Scientist: The target is a Rap1a immunity protein domain-containing protein from the Klebsiella/Raoultella group.

Target sequence: MLKVMISILLISLPLVSRAEFYNGEELYDYGKSFKNVSKNDIKASTKSDILYSGLFLGYVAANIESFGSAGAQVYCEPNGRLQTYGDVVFMYLSQHPERRVNSAKSLVIEAMQSNYRCTEPPQWLKDEVARGKN

Starting nanobody, numbered sequentially: QVQLVESGGGLVQPGGSLRLSCAASGFNISDSDLYWVRQAPGKGPEWLSHMDMVLGYTKYTDSVKGRFTISRDNAKNTLYLQMNSLKPDDTAVYYCVAHDIFKGGEHYWGQGTQVTVSS

The two are predicted to dock like this:
């Protein structure tokens, strides 16, 4: 009975791909660790701050690679340092505590769109328009 | 079963107005970057307007700036294009386009709606 129910449950879990691991409050807490590591020598930072700083910056980097100027072009950051984008995301979260209930992914996009607005249509749209297909 | 359906096109006199609607299903427009594109007879397609996903920031091509307004109603999952001061040169098939960031990054196009501006 239990083995059959576990098997049925595993087979029926096809749609969890949109599950959010973090909301904005969790991302903000990791961002505080990023700011602590940025203020201190890494040798003087706590192990917890180093870990969560890495999680924060890794999350931002993955978002930029997926949705930024080299990816989907949802926002158009210039070439720059990941730490600069970490600062942009953290500042946005600091300034908008009321929005932290939203998913971390949406808030990284929101912060980056707010600071790095695209001024041209994305390349994929230009290409589809240029091909002239309806 | 993603779908975009345009409506509101038709025949209008120069100087007139139309409001186009684009009803989306199978995804949330609040999670999408949104565009309007048109194709005039005998010409290639032309993008007209863009609305950013979350903040709804807008941009327009010069030929429609000040006359056309993009907007959305997230509760109705519908994108709009308000077209004022229409000119014969605005005669085209109008398409809505969505880039659904969170559902695989797909680009969706509607079937188009005809707008004809003629005396």
């Amino acid at each position: 009975m239990l083995k059959v129910m576990i098997s049925i449950l595993l087979i029926s879990l096809p749609l969890v791909s949109r599950a959010e691991f973090y909301n904005g409050e969790e991302l903000y807490d990791y961002g505080k660790s990023f700011k602590n590591v940025s203020k201190n020598d890494i040798k003087a930072s706590t192990k917890s701050d180093i870990l969560y700083s890495g999680l924060f910056l890794g999350y931002v980097a993955a978002n930029i690679e997926s949705f930024g100027s080299a990816g989907a072009q949802v926002y158009c950051e210039p070439n720059g340092r990941l730490q600069t984008y970490g600062d942009v995301v953290f500042m946005y979260l600091s300034q908008h505590p009321e929005r932290r209930v939203n998913s971390a992914k949406s808030l990284v996009i929101e912060a980056m769109q707010s600071n790095y607005r695209c001024t041209e249509p994305p390349q994929w749209l230009k290409d589809e328009v240029a091909r002239g297909k309806n | 079963q993603v779908q975009l359906v345009e409506s509101g096109g038709g025949l209008v006199q120069p100087g007139g107005s139309l409001r186009l609607s684009c009803a989306a299903s199978g995804f949330n427009i609040s999670d999408s970057d949104l565009y309007w594109v048109r194709q005039a007879p005998g010409k290639g397609p032309e993008w007209l307007s863009h609305m950013d996903m979350v903040l709804g920031y807008t941009k327009y091509t010069d030929s429609v700036k000040g006359r056309f307004t993009i907007s959305r109603d997230n509760a109705k999952n519908t994108l709009y294009l308000q077209m004022n001061s229409l000119k014969p040169d605005d005669t085209a098939v109008y398409y809505c386009v969505a880039h659904d960031i969170f559902k695989g990054g797909e680009h969706y196009w509607g079937q188009g709606t005809q707008v004809t501006v003629s005396s």

Colleague: All structures and binding outcomes here are computed, with no experimental support.

Scientist: Does giving the binder L55Y, K59H and H99M help or hurt?

Colleague: Neither, by prediction, so the starting design remains our reference. In CDR2, Y55 adds a hydrogen bond to target Y92, and H59 preserves the bond to target T119's backbone. In CDR3, M99 loses histidine's contact with target A72 and hydrogen bond to W124. These changes may cancel.

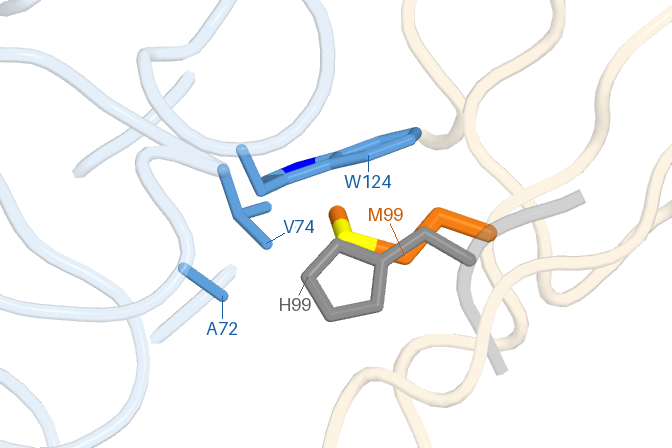
Binder H99M near target A72, V74 and W124, with old side chains gray, new ones orange and target residues blue. In every panel, a dashed line is a polar contact in that particular model; the discussion ignores those that don't recur across predictions.

Scientist: Are M53S, V54L and K103R together favourable for binding?

Colleague: Favourable, as modelled, and this becomes the reference. In CDR2, serine 53 trades contact with target I109 for hydrogen bonds to Q113. Leucine 54, longer than valine, reaches target S106 and I109 as well as E110. CDR3 position 103 makes no lasting contact either way. No substitution can be credited alone.

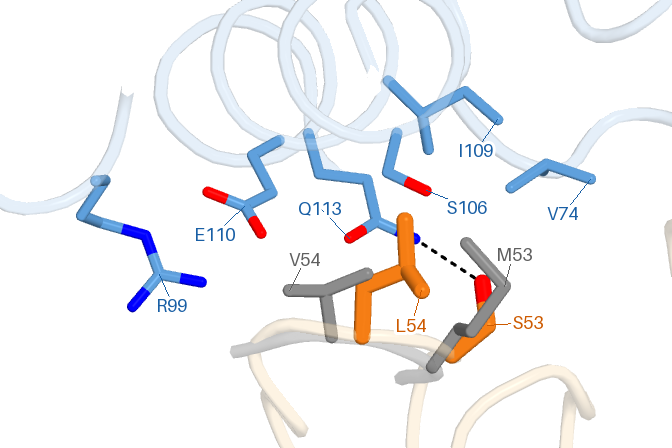
Binder V54L and M53S near target S106, I109, E110 and Q113.

Scientist: Is the Y57D variant a weaker or stronger partner?

Colleague: Weaker, the prediction suggests. This CDR2 tyrosine lies against target Q113, S114 and R117, and the variant has no reliable placement. Aspartate probably cannot replace the ring's broad surface, even with an arginine nearby.

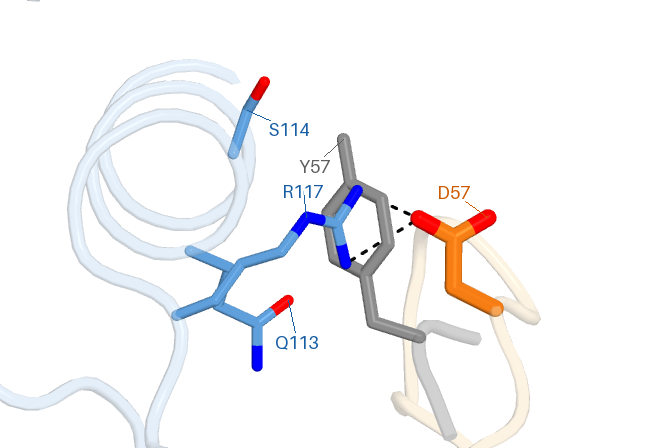
Binder Y57D beside target Q113, S114 and R117.

Scientist: Would L55F, Y57F and I101V mature affinity?

Colleague: No, predicted affinity erodes sharply. In the reference, L55 touches target E110 and CDR3's I101 touches target V74. The variant's docking is uncertain, so contacts cannot separate the added bulk, missing hydroxyl and shorter side chain.

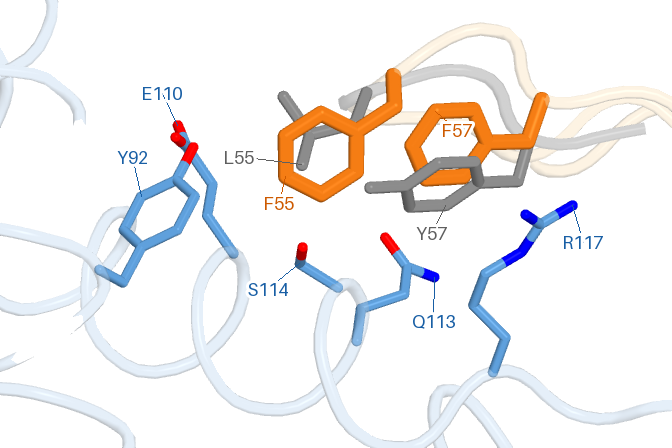
Binder L55F and Y57F near target E110, Q113, S114 and R117.

Scientist: With L55I, I101V and G105F, does it bind more tightly than the reference?

Colleague: No, computed binding is far weaker. CDR3's G105 has no stable contact to lose, and the variant finds no trustworthy orientation. I101V recurs, which is suggestive but not proof.

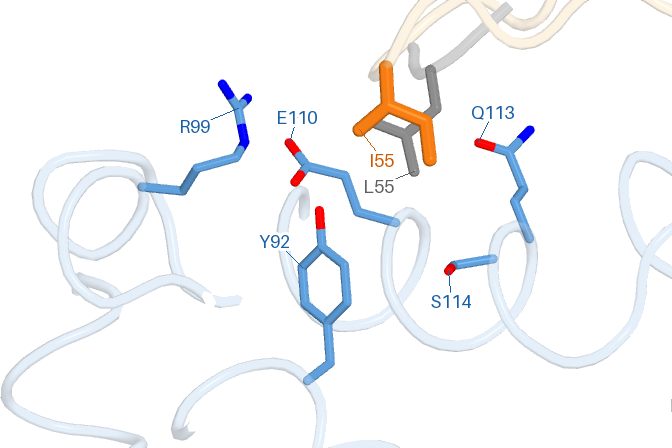
Binder L55I near target E110, Q113 and S114.

Scientist: Does D52E help or hurt?

Colleague: It is predicted to help, and we carry it forward. The CDR2 aspartate only grazes target Q113. Glutamate, one carbon longer, rests against it and forms a salt bridge with target R117. That reach plausibly outweighs losses nearby, including binder T58's backbone hydrogen bond to R117.

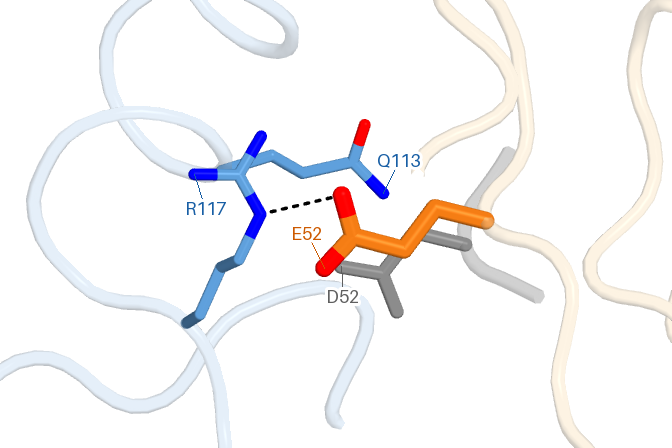
Binder D52E beside target Q113 and R117.

Scientist: Is D33I with H99W favourable or unfavourable?

Colleague: Strongly unfavourable in the prediction. In the reference, CDR1's D33 skims target V74 and Q113, while H99 meets target A72 and W124. Lost charge or tryptophan's bulk could be responsible, but no dependable complex emerges to tell us.

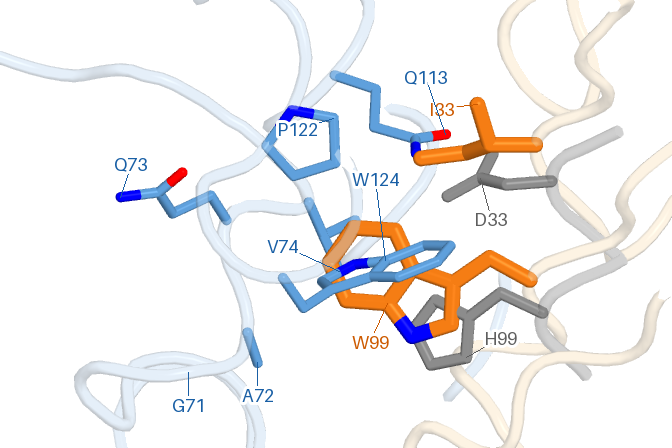
Binder H99W and D33I near target A72, V74, Q113 and W124.

Scientist: Do L55I and H99R make a weaker or stronger partner?

Colleague: Apparently neither, as computed, so the reference stands. I55 adds target S114 to its E110 contact. R99 stays against target W124 and hydrogen-bonds to A72's backbone, while binder E52 loses some packing. L55I thus looks tolerable, at least in this pairing.

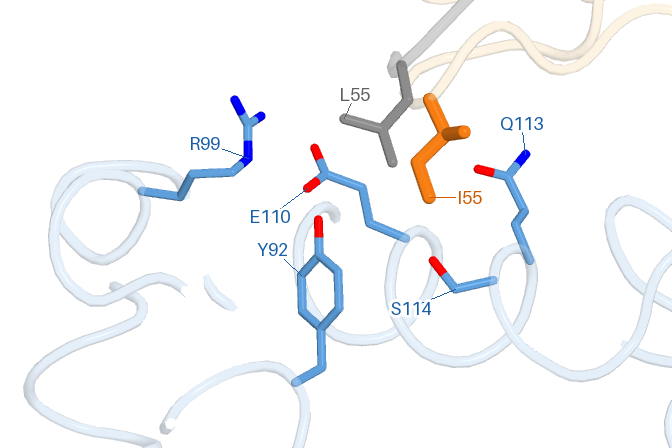
Binder L55I alongside target E110, Q113 and S114.

Scientist: Would L54I count as affinity-maturing?

Colleague: No, modelled affinity drops steeply. Isoleucine keeps target I109 and E110 but misses S106, and binder E52 loses its contacts, including the salt bridge. Branching nearer the backbone, as valine also does, may fit this helix surface poorly and shift the loop.

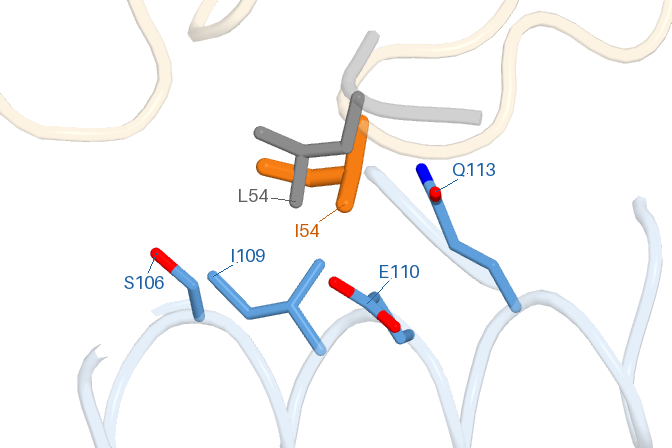
Binder L54I near target S106, I109, E110 and Q113.

Scientist: Do Y57F, V97L and I101V tighten binding?

Colleague: No, it is predicted to weaken. F57 still touches target R117. In CDR3, however, L97 only brushes target W124 and L125, where valine sat against W124, and V101 keeps target V74 but loses I109. Looser hydrophobic packing is a possible cause.

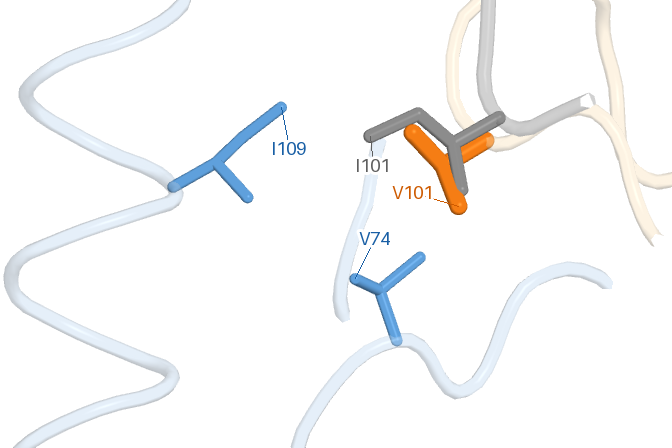
Binder I101V near target V74 and I109.

Scientist: Do Y35V, E52S and L55M help or hurt?

Colleague: They help in the model, giving a new reference. Methionine 55 keeps target E110 and adds packing and a backbone hydrogen bond with Q113. Yet S52 gives up the salt bridge, and CDR1's V35 retains target L125 while losing P122 and W124. The contacts don't fully explain the gain, but the bridge looks dispensable.

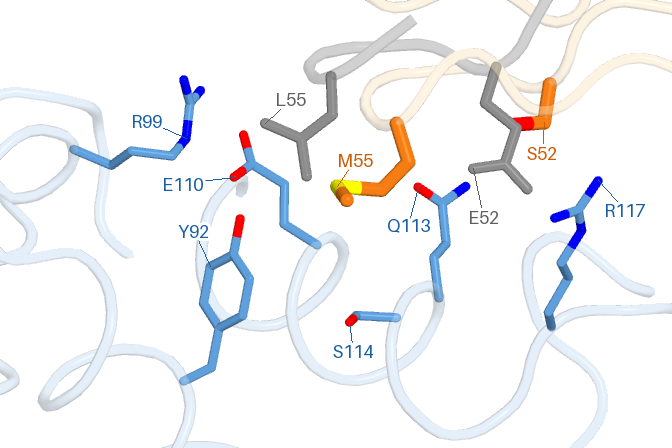
Binder L55M and E52S near target E110, Q113 and R117.

Scientist: Are S52D, Y57R and F102T favourable?

Colleague: Very unfavourable, by prediction, with no settled binding geometry. S52 makes little contact, but the other substitutions remove rings: Y57 against target Q113 and R117, and CDR3's F102 against target F67 and K105. Arginine might also repel R117.

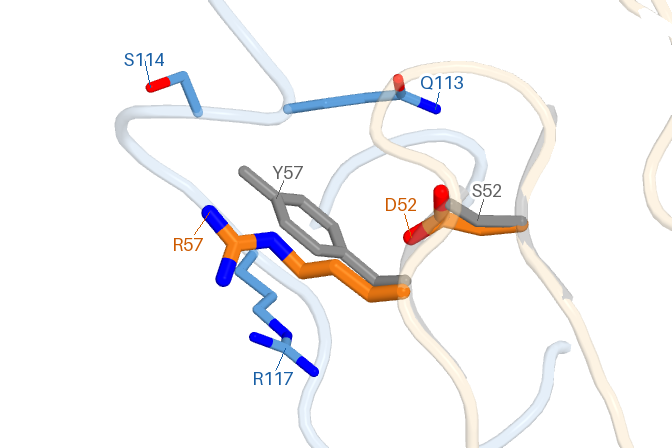
Binder Y57R and S52D overlaid on the reference pose, near target Q113, S114 and R117.

Scientist: Is the D33T, Y57V variant weaker or stronger?

Colleague: Much weaker, the model suggests, and it cannot be placed reliably. Threonine removes the charge from D33, which now touches target W124. Valine probably covers too little of target Q113 and R117, though either substitution could matter.

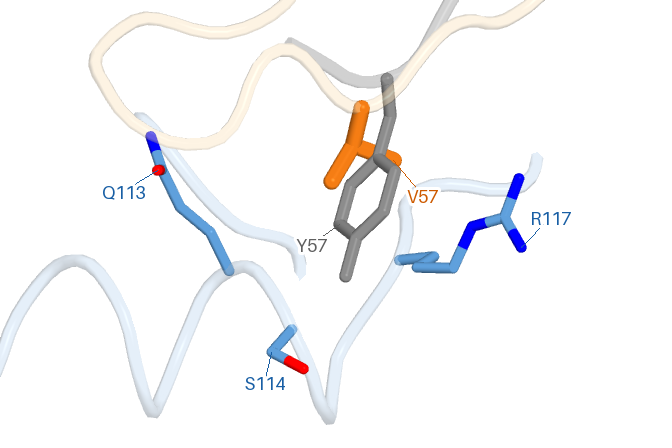
Binder Y57V beside target Q113, S114 and R117.

Scientist: Would D33E with G105F mature affinity?

Colleague: Yes, predicted affinity improves, and both are kept. E33 preserves the charge and the contact with target W124, while F105, like glycine, makes no persistent contact. The contacts leave this gain unexplained.

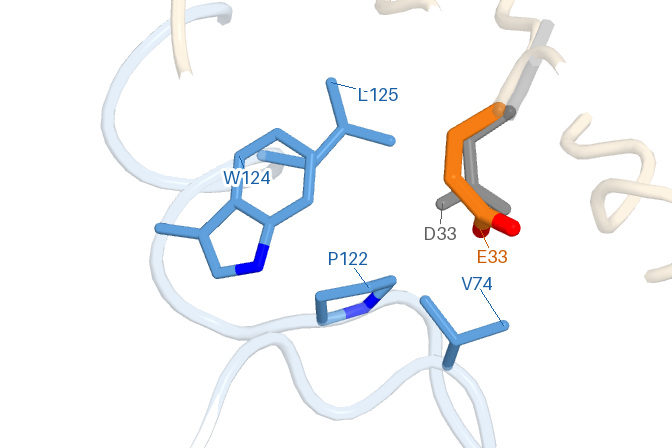
Binder D33E near target V74, P122, W124 and L125.

Scientist: With S52E and H99F, is binding tighter than the reference's?

Colleague: Yes, computed binding tightens, making this the reference. Histidine 99 touches only target W124, whereas phenylalanine extends to L125 and E128, plausibly suiting this largely hydrophobic patch. Binder F105 now meets target F67 and V74. E52 makes only glancing contacts, without its salt bridge, but the two effects aren't separated.

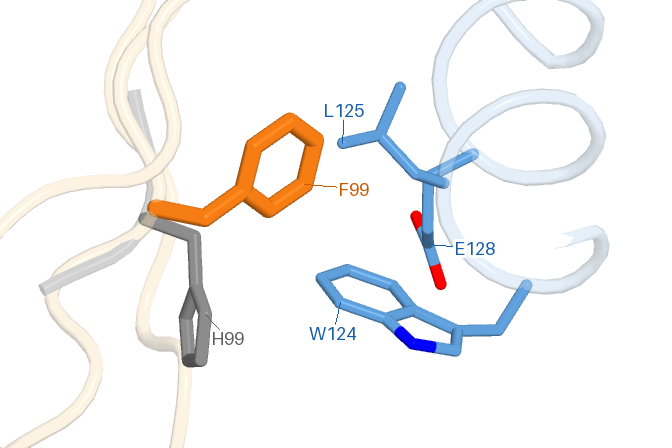
Binder H99F beside target W124, L125 and E128.

Scientist: Do E52D, Y57V and I101M help or hurt?

Colleague: They are predicted to hurt badly. D52 gains a hydrogen bond to target Q113, but V57 scarcely reaches that residue and loses tyrosine's contacts with S114 and R117, hydrogen bond included. M101 loses isoleucine's contact with target F67, and binder L54 leaves target S106 and I109.

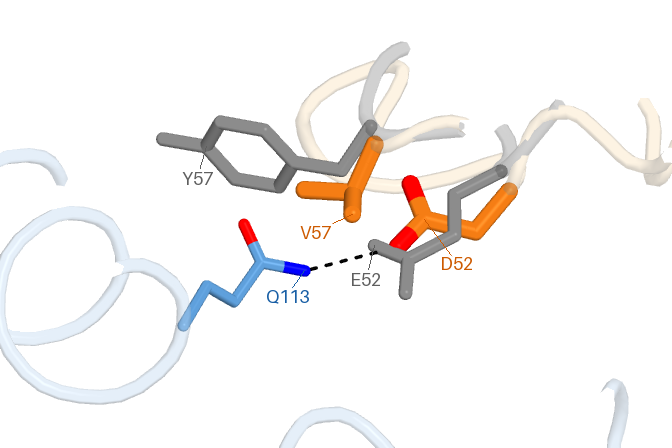
Binder Y57V and E52D near target Q113, with the reference overlaid on the variant's pose.

Scientist: Which design is best overall?

Colleague: The reference that adds S52E and H99F, predicted to bind far better than the start, with a confidently modelled interface.

Its sequence: QVQLVESGGGLVQPGGSLRLSCAASGFNISDSELVWVRQAPGKGPEWLSHMESLMGYTKYTDSVKGRFTISRDNAKNTLYLQMNSLKPDDTAVYYCVAFDIFRGFEHYWGQGTQVTVSS

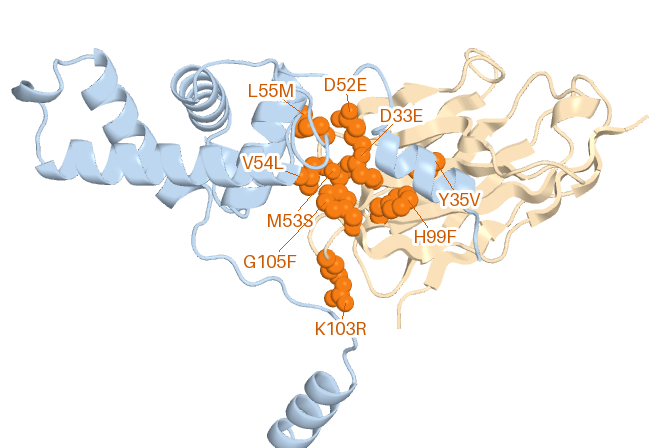
The final complex, with target pale blue, binder pale orange and side chains differing from the start as orange spheres.

Scientist: What does this target want from a binder?

Colleague: Along the target helix from S106 to S114, the predictions favor leucine at binder 54 and tyrosine at 57, which also reaches target R117. Serine 53 and methionine 55 add backbone hydrogen bonds to target Q113, though both arrive with other substitutions. Glutamate is preferred to aspartate at 52, but a salt bridge appears optional.

Elsewhere they favor hydrophobic coverage: binder V35 against target L125, F99 against target W124 and L125, and I101, F102 and F105 around target F67. Framework residues V37, P45, W47 and W109 cover the target's C-terminal stretch.

The clearest things to avoid are isoleucine at binder 54 and aspartate at 57. Other replacements of Y57, replacing I101 or F102, and removing the acid at 33 also accompany weaker predicted binding, although only in combinations.